Our target was a VOC domain-containing protein from ecological metagenomes, with this sequence: MTDKKFPELQGLHHFAWKCRDCEETIDFYEGILELPMVHEIRKDYVPSTGQYAPYRHIFFQMKDGSYIAFFELGDNLGIKTDTDDWIVHFAFKANNREELLKAKARLEINGIEVIGPTRHDNFIESIYFFDPNGLRLEITYVIK

We began with this 86-residue minibinder: MDALVEAVVALLKAVKGYQSIYRAVRYYQRNRGLTREQLERVLRRLEATADPDDPNQQLAIRVIRRMLERMEARERRRAAARARRQ

Structure prediction before any mutation:
Amino acid sequence: MTDKKFPELQGLHHFAWKCRDCEETIDFYEGILELPMVHEIRKDYVPSTGQYAPYRHIFFQMKDGSYIAFFELGDNLGIKTDTDDWIVHFAFKANNREELLKAKARLEINGIEVIGPTRHDNFIESIYFFDPNGLRLEITYVIK
Amino acid sequence: MDALVEAVVALLKAVKGYQSIYRAVRYYQRNRGLTREQLERVLRRLEATADPDDPNQQLAIRVIRRMLERMEARERRRAAARARRQ
Repeated sequence: MTDKKFPELQGLHHFAWKCRDCEETIDFYEGILELPMVHEIRKDYVPSTGQYAPYRHIFFQMKDGSYIAFFELGDNLGIKTDTDDWIVHFAFKANNREELLKAKARLEINGIEVIGPTRHDNFIESIYFFDPNGLRLEITYVIK
Repeated sequence: MDALVEAVVALLKAVKGYQSIYRAVRYYQRNRGLTREQLERVLRRLEATADPDDPNQQLAIRVIRRMLERMEARERRRAAARARRQ
């Protein structure tokens, strides 16, 4: 009996997070970040338990076909983690510095506070901001 | 004469930042019966009276335009879906 090799993972399919108001999250991700919302699931019952727990689950698609997704649970709460907010974050790729600066400008004209650009060694240059749910976001490009 | 419209306009001129603006409108939609037509009046009122040099008032206009555009797009999608089922 040989150990089975772990299969070659094909990439990130989606990231799932929590939102407090789907319409607010749609305005941010589709309206400001221009990520199309391509799928929505609405359920009144959790399929695995049968418990009544109405929720919405929405998906925004990125250029590479992967998604950032959110559950709205009706409690009007965003994300809470056990660590400092600068540690837990989600990073999008940009193609180059010109695109990074265009993203910064669009975020700022929409009243979003943006930190950066910040250079990380000779590896990446990034901007940082928060979504309306308290999720810290990064947009980064690889230098050279 | 629409007291709700005037209350929303006054609030939007006083609050700062994307989240405060968006949440103020959502609060009125959810809890005070602000209709799409009233929100359109809020927009026209802001467009007529906002200080062009006040970036926060210009932001409020941008947010409300986007909200109305998304509401219209959603209505078109629902209408198209109903037509396909018939």

The site on the target had an acidic stretch, D21, E23, E24 and D27, and an uncharged one that included I32, I109 through I112, and P132. The binder met it with two helices. Helix 2 presented Y18, Q19, Y22, R23, R26 and R30, and helix 4 presented L59, R62, R66, R70 and R74. All the structures and binding effects I describe were computed, and none was tested experimentally. Each design was made from the best one so far, which I call the working design, and compared with it.

The first change was A73K, at a binder alanine in helix 4 that had no steady contact with the target. With this change, binding was predicted to be better. The lysine found no lasting partner either, so the contacts did not explain the gain, although extra positive charge may have suited the acidic site. A73K entered the working design.

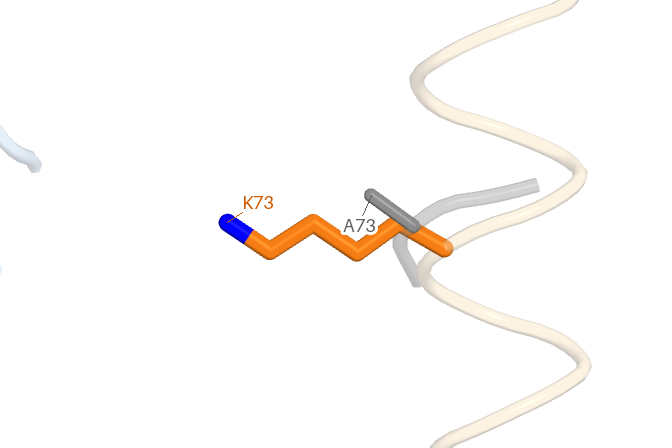
A73K, with no target residue near enough to draw; in the close-ups, old side chains are gray, new ones orange and target residues blue. Only one of the repeated predictions is pictured each time, with dashes for its possible hydrogen bonds; only those that persist from model to model count as bonds in the text.

A turn further along helix 4, R76A removed an arginine that also stayed clear of the target. Here the modelled affinity was preserved. The alanine was equally unengaged, which suggested that this side chain mattered little, and the working design kept R76.

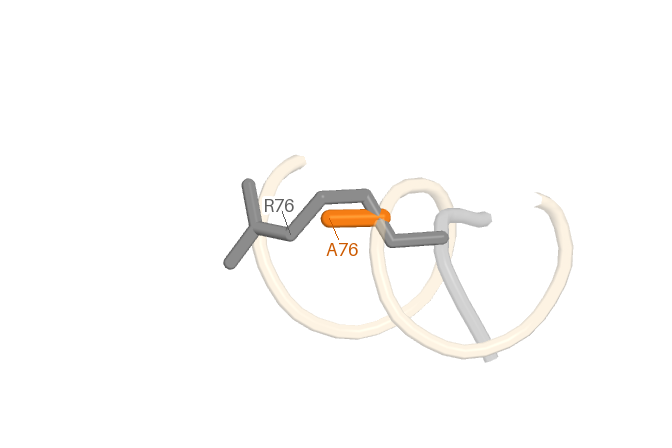
R76A, with no target residue close enough to show.

Next came R23H+R30E+L59F. The binder's R23 had formed a salt bridge with target E24, hydrogen-bonded to the backbone of P132 and lain against the like-charged R20. Binder R30 had paired with target D21, and binder L59 had rested on target N110. This variant was predicted to be far less able to bind, and could not be placed reliably on the target. Losing salt bridges and putting an acid near D21 were plausible causes, but I could not separate them from the added bulk at position 59.

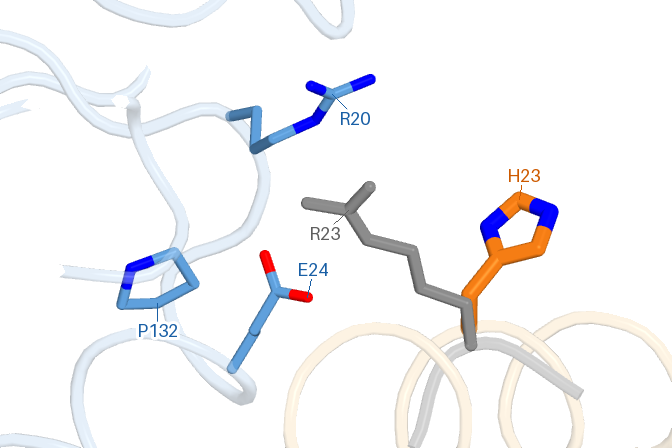
R23H, overlaid on the earlier design's pose, with target R20, E24 and P132.

Y22R+R66M+R74K also involved both helices. Binder Y22 had lain across target E23, E24 and D27, hydrogen-bonding to the E23 backbone. Binder R66 had bridged to target D27, touched G31 and hydrogen-bonded to N110, while binder R74 had paired with target E23. With these changes, binding was expected to be much poorer. No dependable bound arrangement emerged. The missing aromatic ring or the missing charge at position 66 might each have contributed.

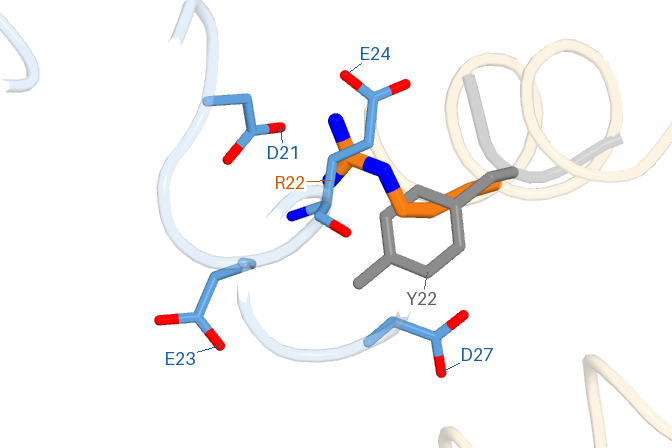
Y22R, laid onto the earlier design's pose, beside target D21, E23, E24 and D27.

R26E reversed the charge of a helix 2 arginine that had formed a salt bridge with target D21 and leaned on E23. With that reversal, the computed affinity fell sharply. The binder's position became uncertain, so there were no new contacts to trust. An acid facing two acids would tend to be repelled, though simply losing the arginine might have been enough.

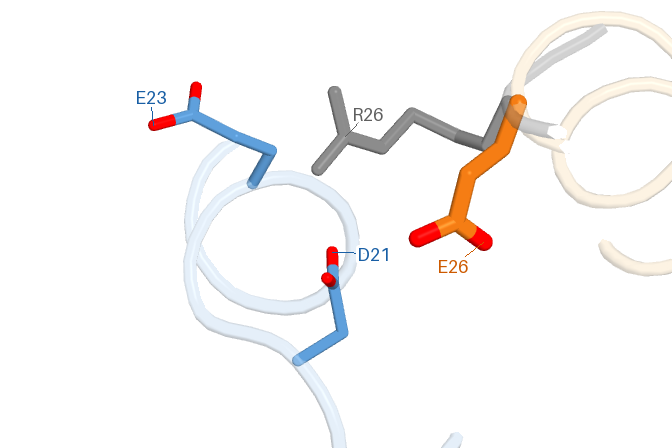
R26E beside target D21 and E23.

R26K replaced the same arginine while keeping a positive charge opposite target D21 and E23. This variant, too, was predicted to be much less able to bind, and again had no convincing placement. Charge alone therefore could not account for both results. I would infer that the position needed arginine's reach, or its flat guanidinium group, which can offer a carboxylate paired hydrogen bonds.

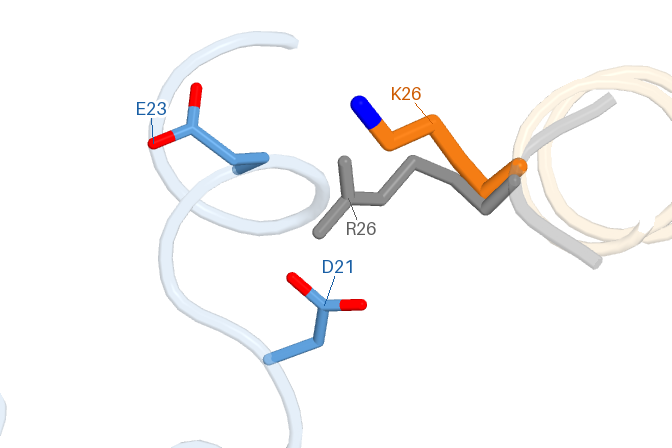
R26K with target D21 and E23.

Over on helix 4, R62A shortened an arginine that had lain against target I109 and hydrogen-bonded to its backbone. With alanine there, binding was expected to be far poorer. The modelling gave no reliable complex. A methyl group can neither reach as far nor donate that bond, so the binder had probably lost an anchor.

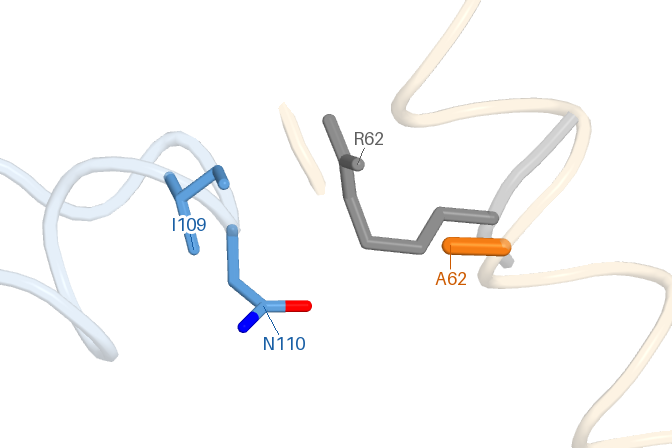
R62A near target I109 and N110.

R23D+R30L+R70K altered three binder arginines. R23 had engaged target R20, E24 and P132, R30 had paired with target D21, and R70 had touched target I26 while bridging to D27. Where these changes were made, predicted affinity dropped steeply. No trustworthy interface remained to inspect. An aspartate facing target E24 looked unfavorable, but any of the three replacements could have mattered.

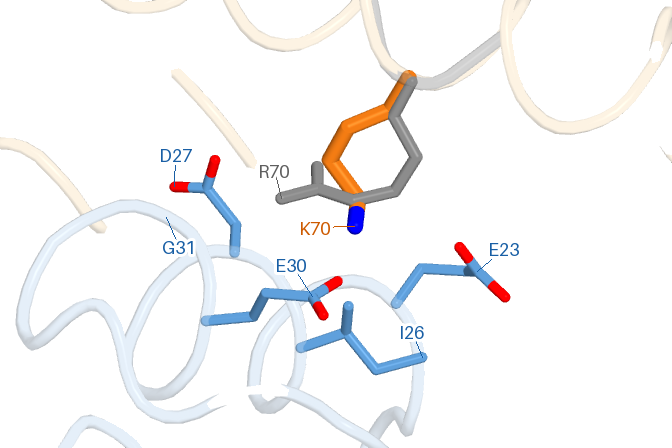
R70K, superimposed on the earlier design's pose, with target E23, I26, D27, E30 and G31.

L59R put an arginine in place of the helix 4 leucine that had rested on target N110. The variant was predicted to leave the binder far less able to bind. Its docking was uncertain, and my reading was that a long, charged side chain fitted badly against this uncharged part of the site.

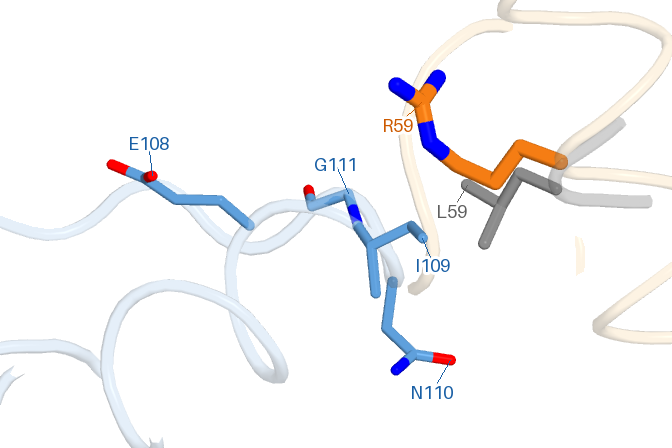
L59R beside target E108, I109, N110 and G111.

Then came R30A+R66E+R74Q, at binder arginines that had formed salt bridges with target D21, D27 and E23, respectively. With all three replaced, binding was expected to be much weaker. The binder found no well-defined position. It had given up positive charge along the acidic stretch and gained an acid near D27, which together offered a likely reason.

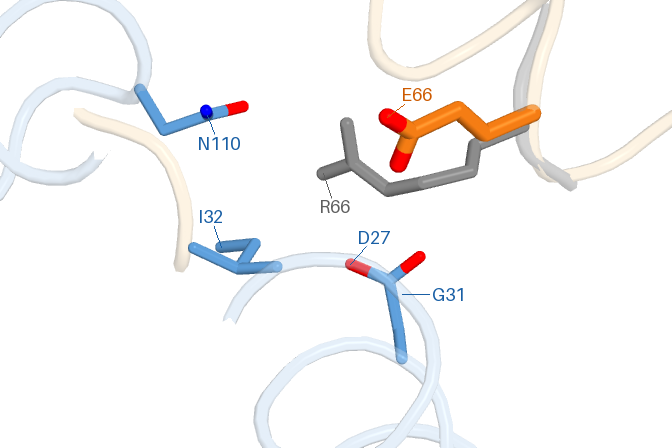
R66E, overlaid on the earlier design's pose, with target D27, G31, I32 and N110.

R66T changed just one of those arginines, the one that had reached target D27, G31 and N110. With this single change, modelled affinity plunged. Once more the complex was too uncertain to read. Threonine, short and neutral, presumably could not link D27 and N110 as arginine had, and it is also less comfortable in a helix. The working design still carried only A73K.

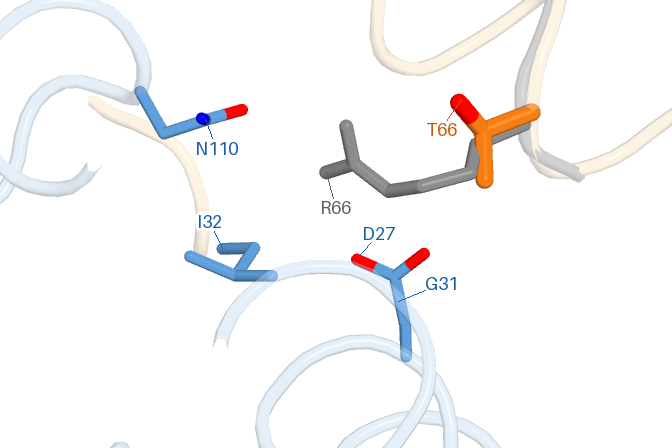
R66T, laid onto the earlier design's pose, near target D27, G31, I32 and N110.

L59V returned to the binder leucine on target N110 and trimmed it by one carbon. This variant was predicted to be far better able to bind. Valine touched both N110 and G111 of the target, and the effects extended to helix 2. Binder Y18 gained contact with target G111 and P132, along with a backbone-to-backbone hydrogen bond to G111, while binder Q19 stopped packing against P132. A smaller side chain may have let the helices settle closer, which would also fit the poor predictions for the designs with arginine or phenylalanine here. L59V joined the working design.

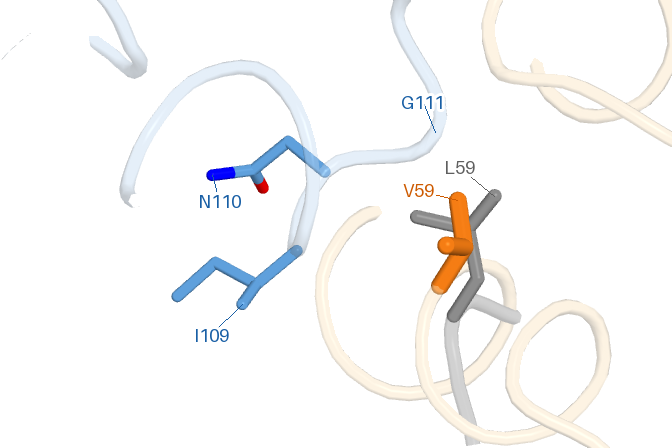
L59V with target I109, N110 and G111.

On that background came R36K+R74Q+A79G. Binder R36, in helix 3, and A79, in helix 4, had made no steady target contact, whereas R74 had paired with target E23 close to the target's positive R56. With these changes, binding was expected to be comparable. Q74 only grazed E23, and the other two stayed out of contact. Relief from repulsion by R56 may have offset the lost salt bridge. The changes were not kept.

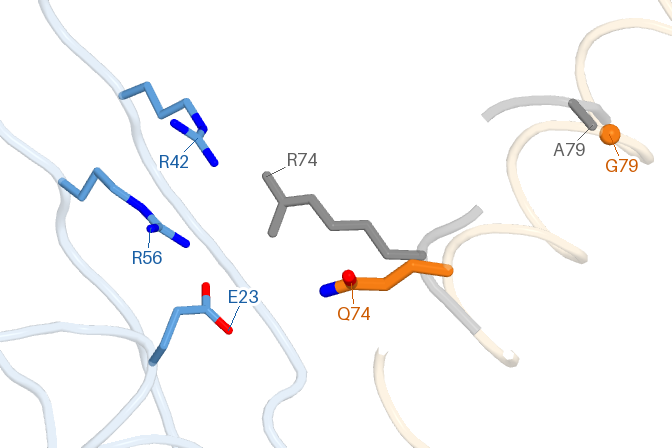
R74Q and A79G, with target E23, R42 and R56.

R82S replaced an arginine near the end of helix 4 that had no regular partner on the target. Where serine stood in, computed affinity held about level. It made no steady contact either, so there was probably little to gain or lose, and the working design stayed as it was.

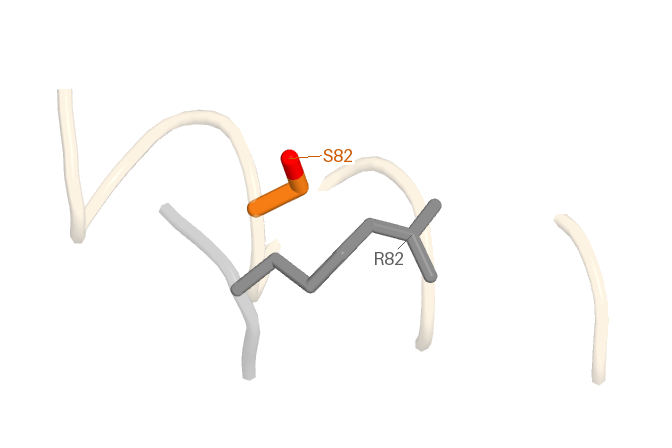
R82S, with no target residue in drawing range.

Next door, A83G changed another binder residue outside the interface. The variant was predicted to be about as able to bind as the working design. Glycine likewise stayed off the target. It tends to loosen helices, but that apparently cost little so near the end of the chain. A83 was retained.

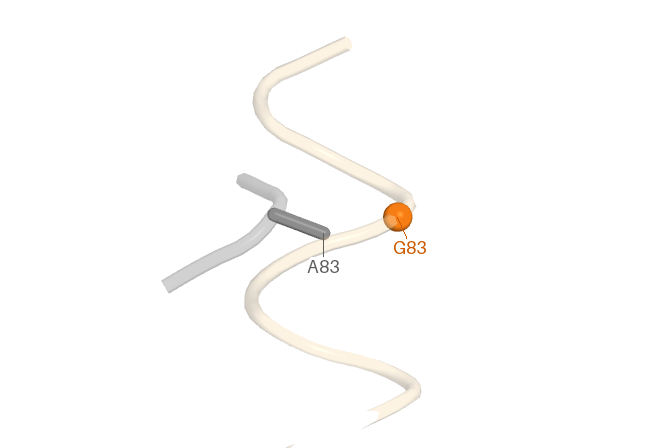
A83G, with no target residue near enough to appear.

Y18F+R23F+R62V brought in three nonpolar side chains. Binder Y18 had hydrogen-bonded to target D27 and the backbones of E24 and G111, while nestling among F28, I32, I112 and P132. Binder R23 had held target E24 and P132, and binder R62 had held target I109. With these changes, binding was expected to be far poorer. F18 kept most of the packing and the backbone bond to G111 but, lacking a hydroxyl, lost the other hydrogen bonds. F23 merely brushed target R20, and V62 scarcely reached target I109 and N110. Elsewhere, binder Q19 gained packing against target R20 and P132, but binder Y22 lost its bond to the target E24 backbone and binder R70 its salt bridge to target D27. The collective loss of polar links was the likely cause, and the design was set aside.

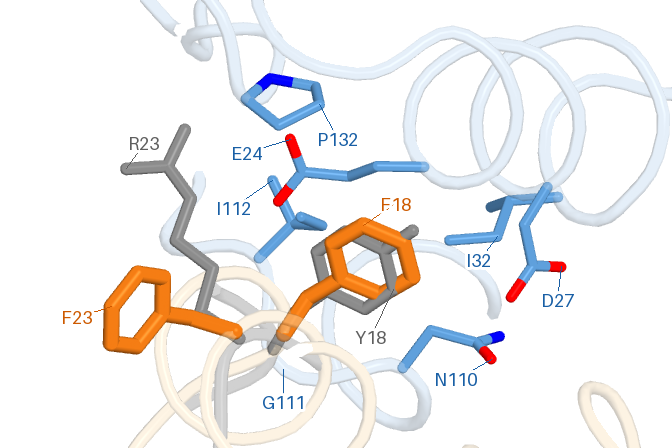
Y18F and R23F among target E24, D27, I32, N110, G111, I112 and P132.

M1S+Q19K+D51S changed two binder loop residues with no steady target contact, along with Q19 in helix 2, which had hydrogen-bonded to the backbone of target P132. Where these changes were made, predicted affinity climbed. K19 lay against P132, and neither serine engaged the target. The contacts offered no clear explanation. A more positive overall charge may have helped, but no single change could be credited, and all three were kept.

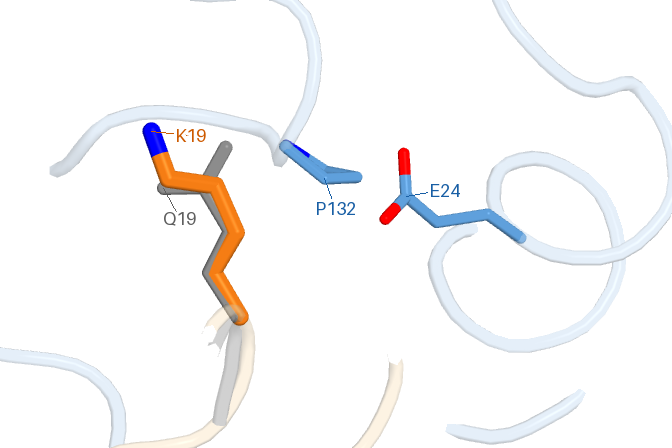
Q19K beside target E24 and P132.

That made M1S+Q19K+D51S+L59V+A73K the best design overall, with a confidently modelled interface and far better predicted binding than the start. Its sequence was: SDALVEAVVALLKAVKGYKSIYRAVRYYQRNRGLTREQLERVLRRLEATASPDDPNQQVAIRVIRRMLERMEKRERRRAAARARRQ

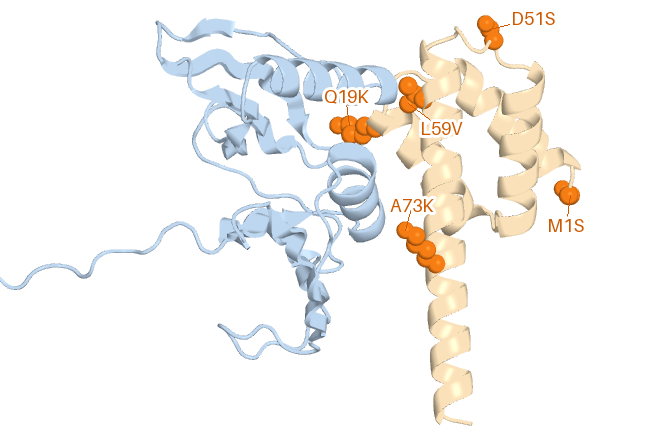
The whole final complex, with the target pale blue, the binder pale orange and side chains that differ from the start as orange spheres.

So what did this target want from a binder? The predictions favored arginine at binder position 26 for target D21, at 62 for the backbone of target I109, and at 66 for target D27 and N110. Single changes supported each of these, and at 26 even lysine fell short. They also favored a compact valine at 59, against target N110 and G111. The best model kept binder Y18 between the target's D27 and its hydrophobic residues, binder Y22 across the acidic stretch, and binder arginines at 23, 30 and 70, although those positions were only ever changed alongside others. Binder R74 and the positions tried beyond it were forgiving. The things to avoid, by these predictions, were acids facing the acidic stretch, bulk at position 59, and trading the central hydrogen-bonding side chains for short or purely nonpolar ones.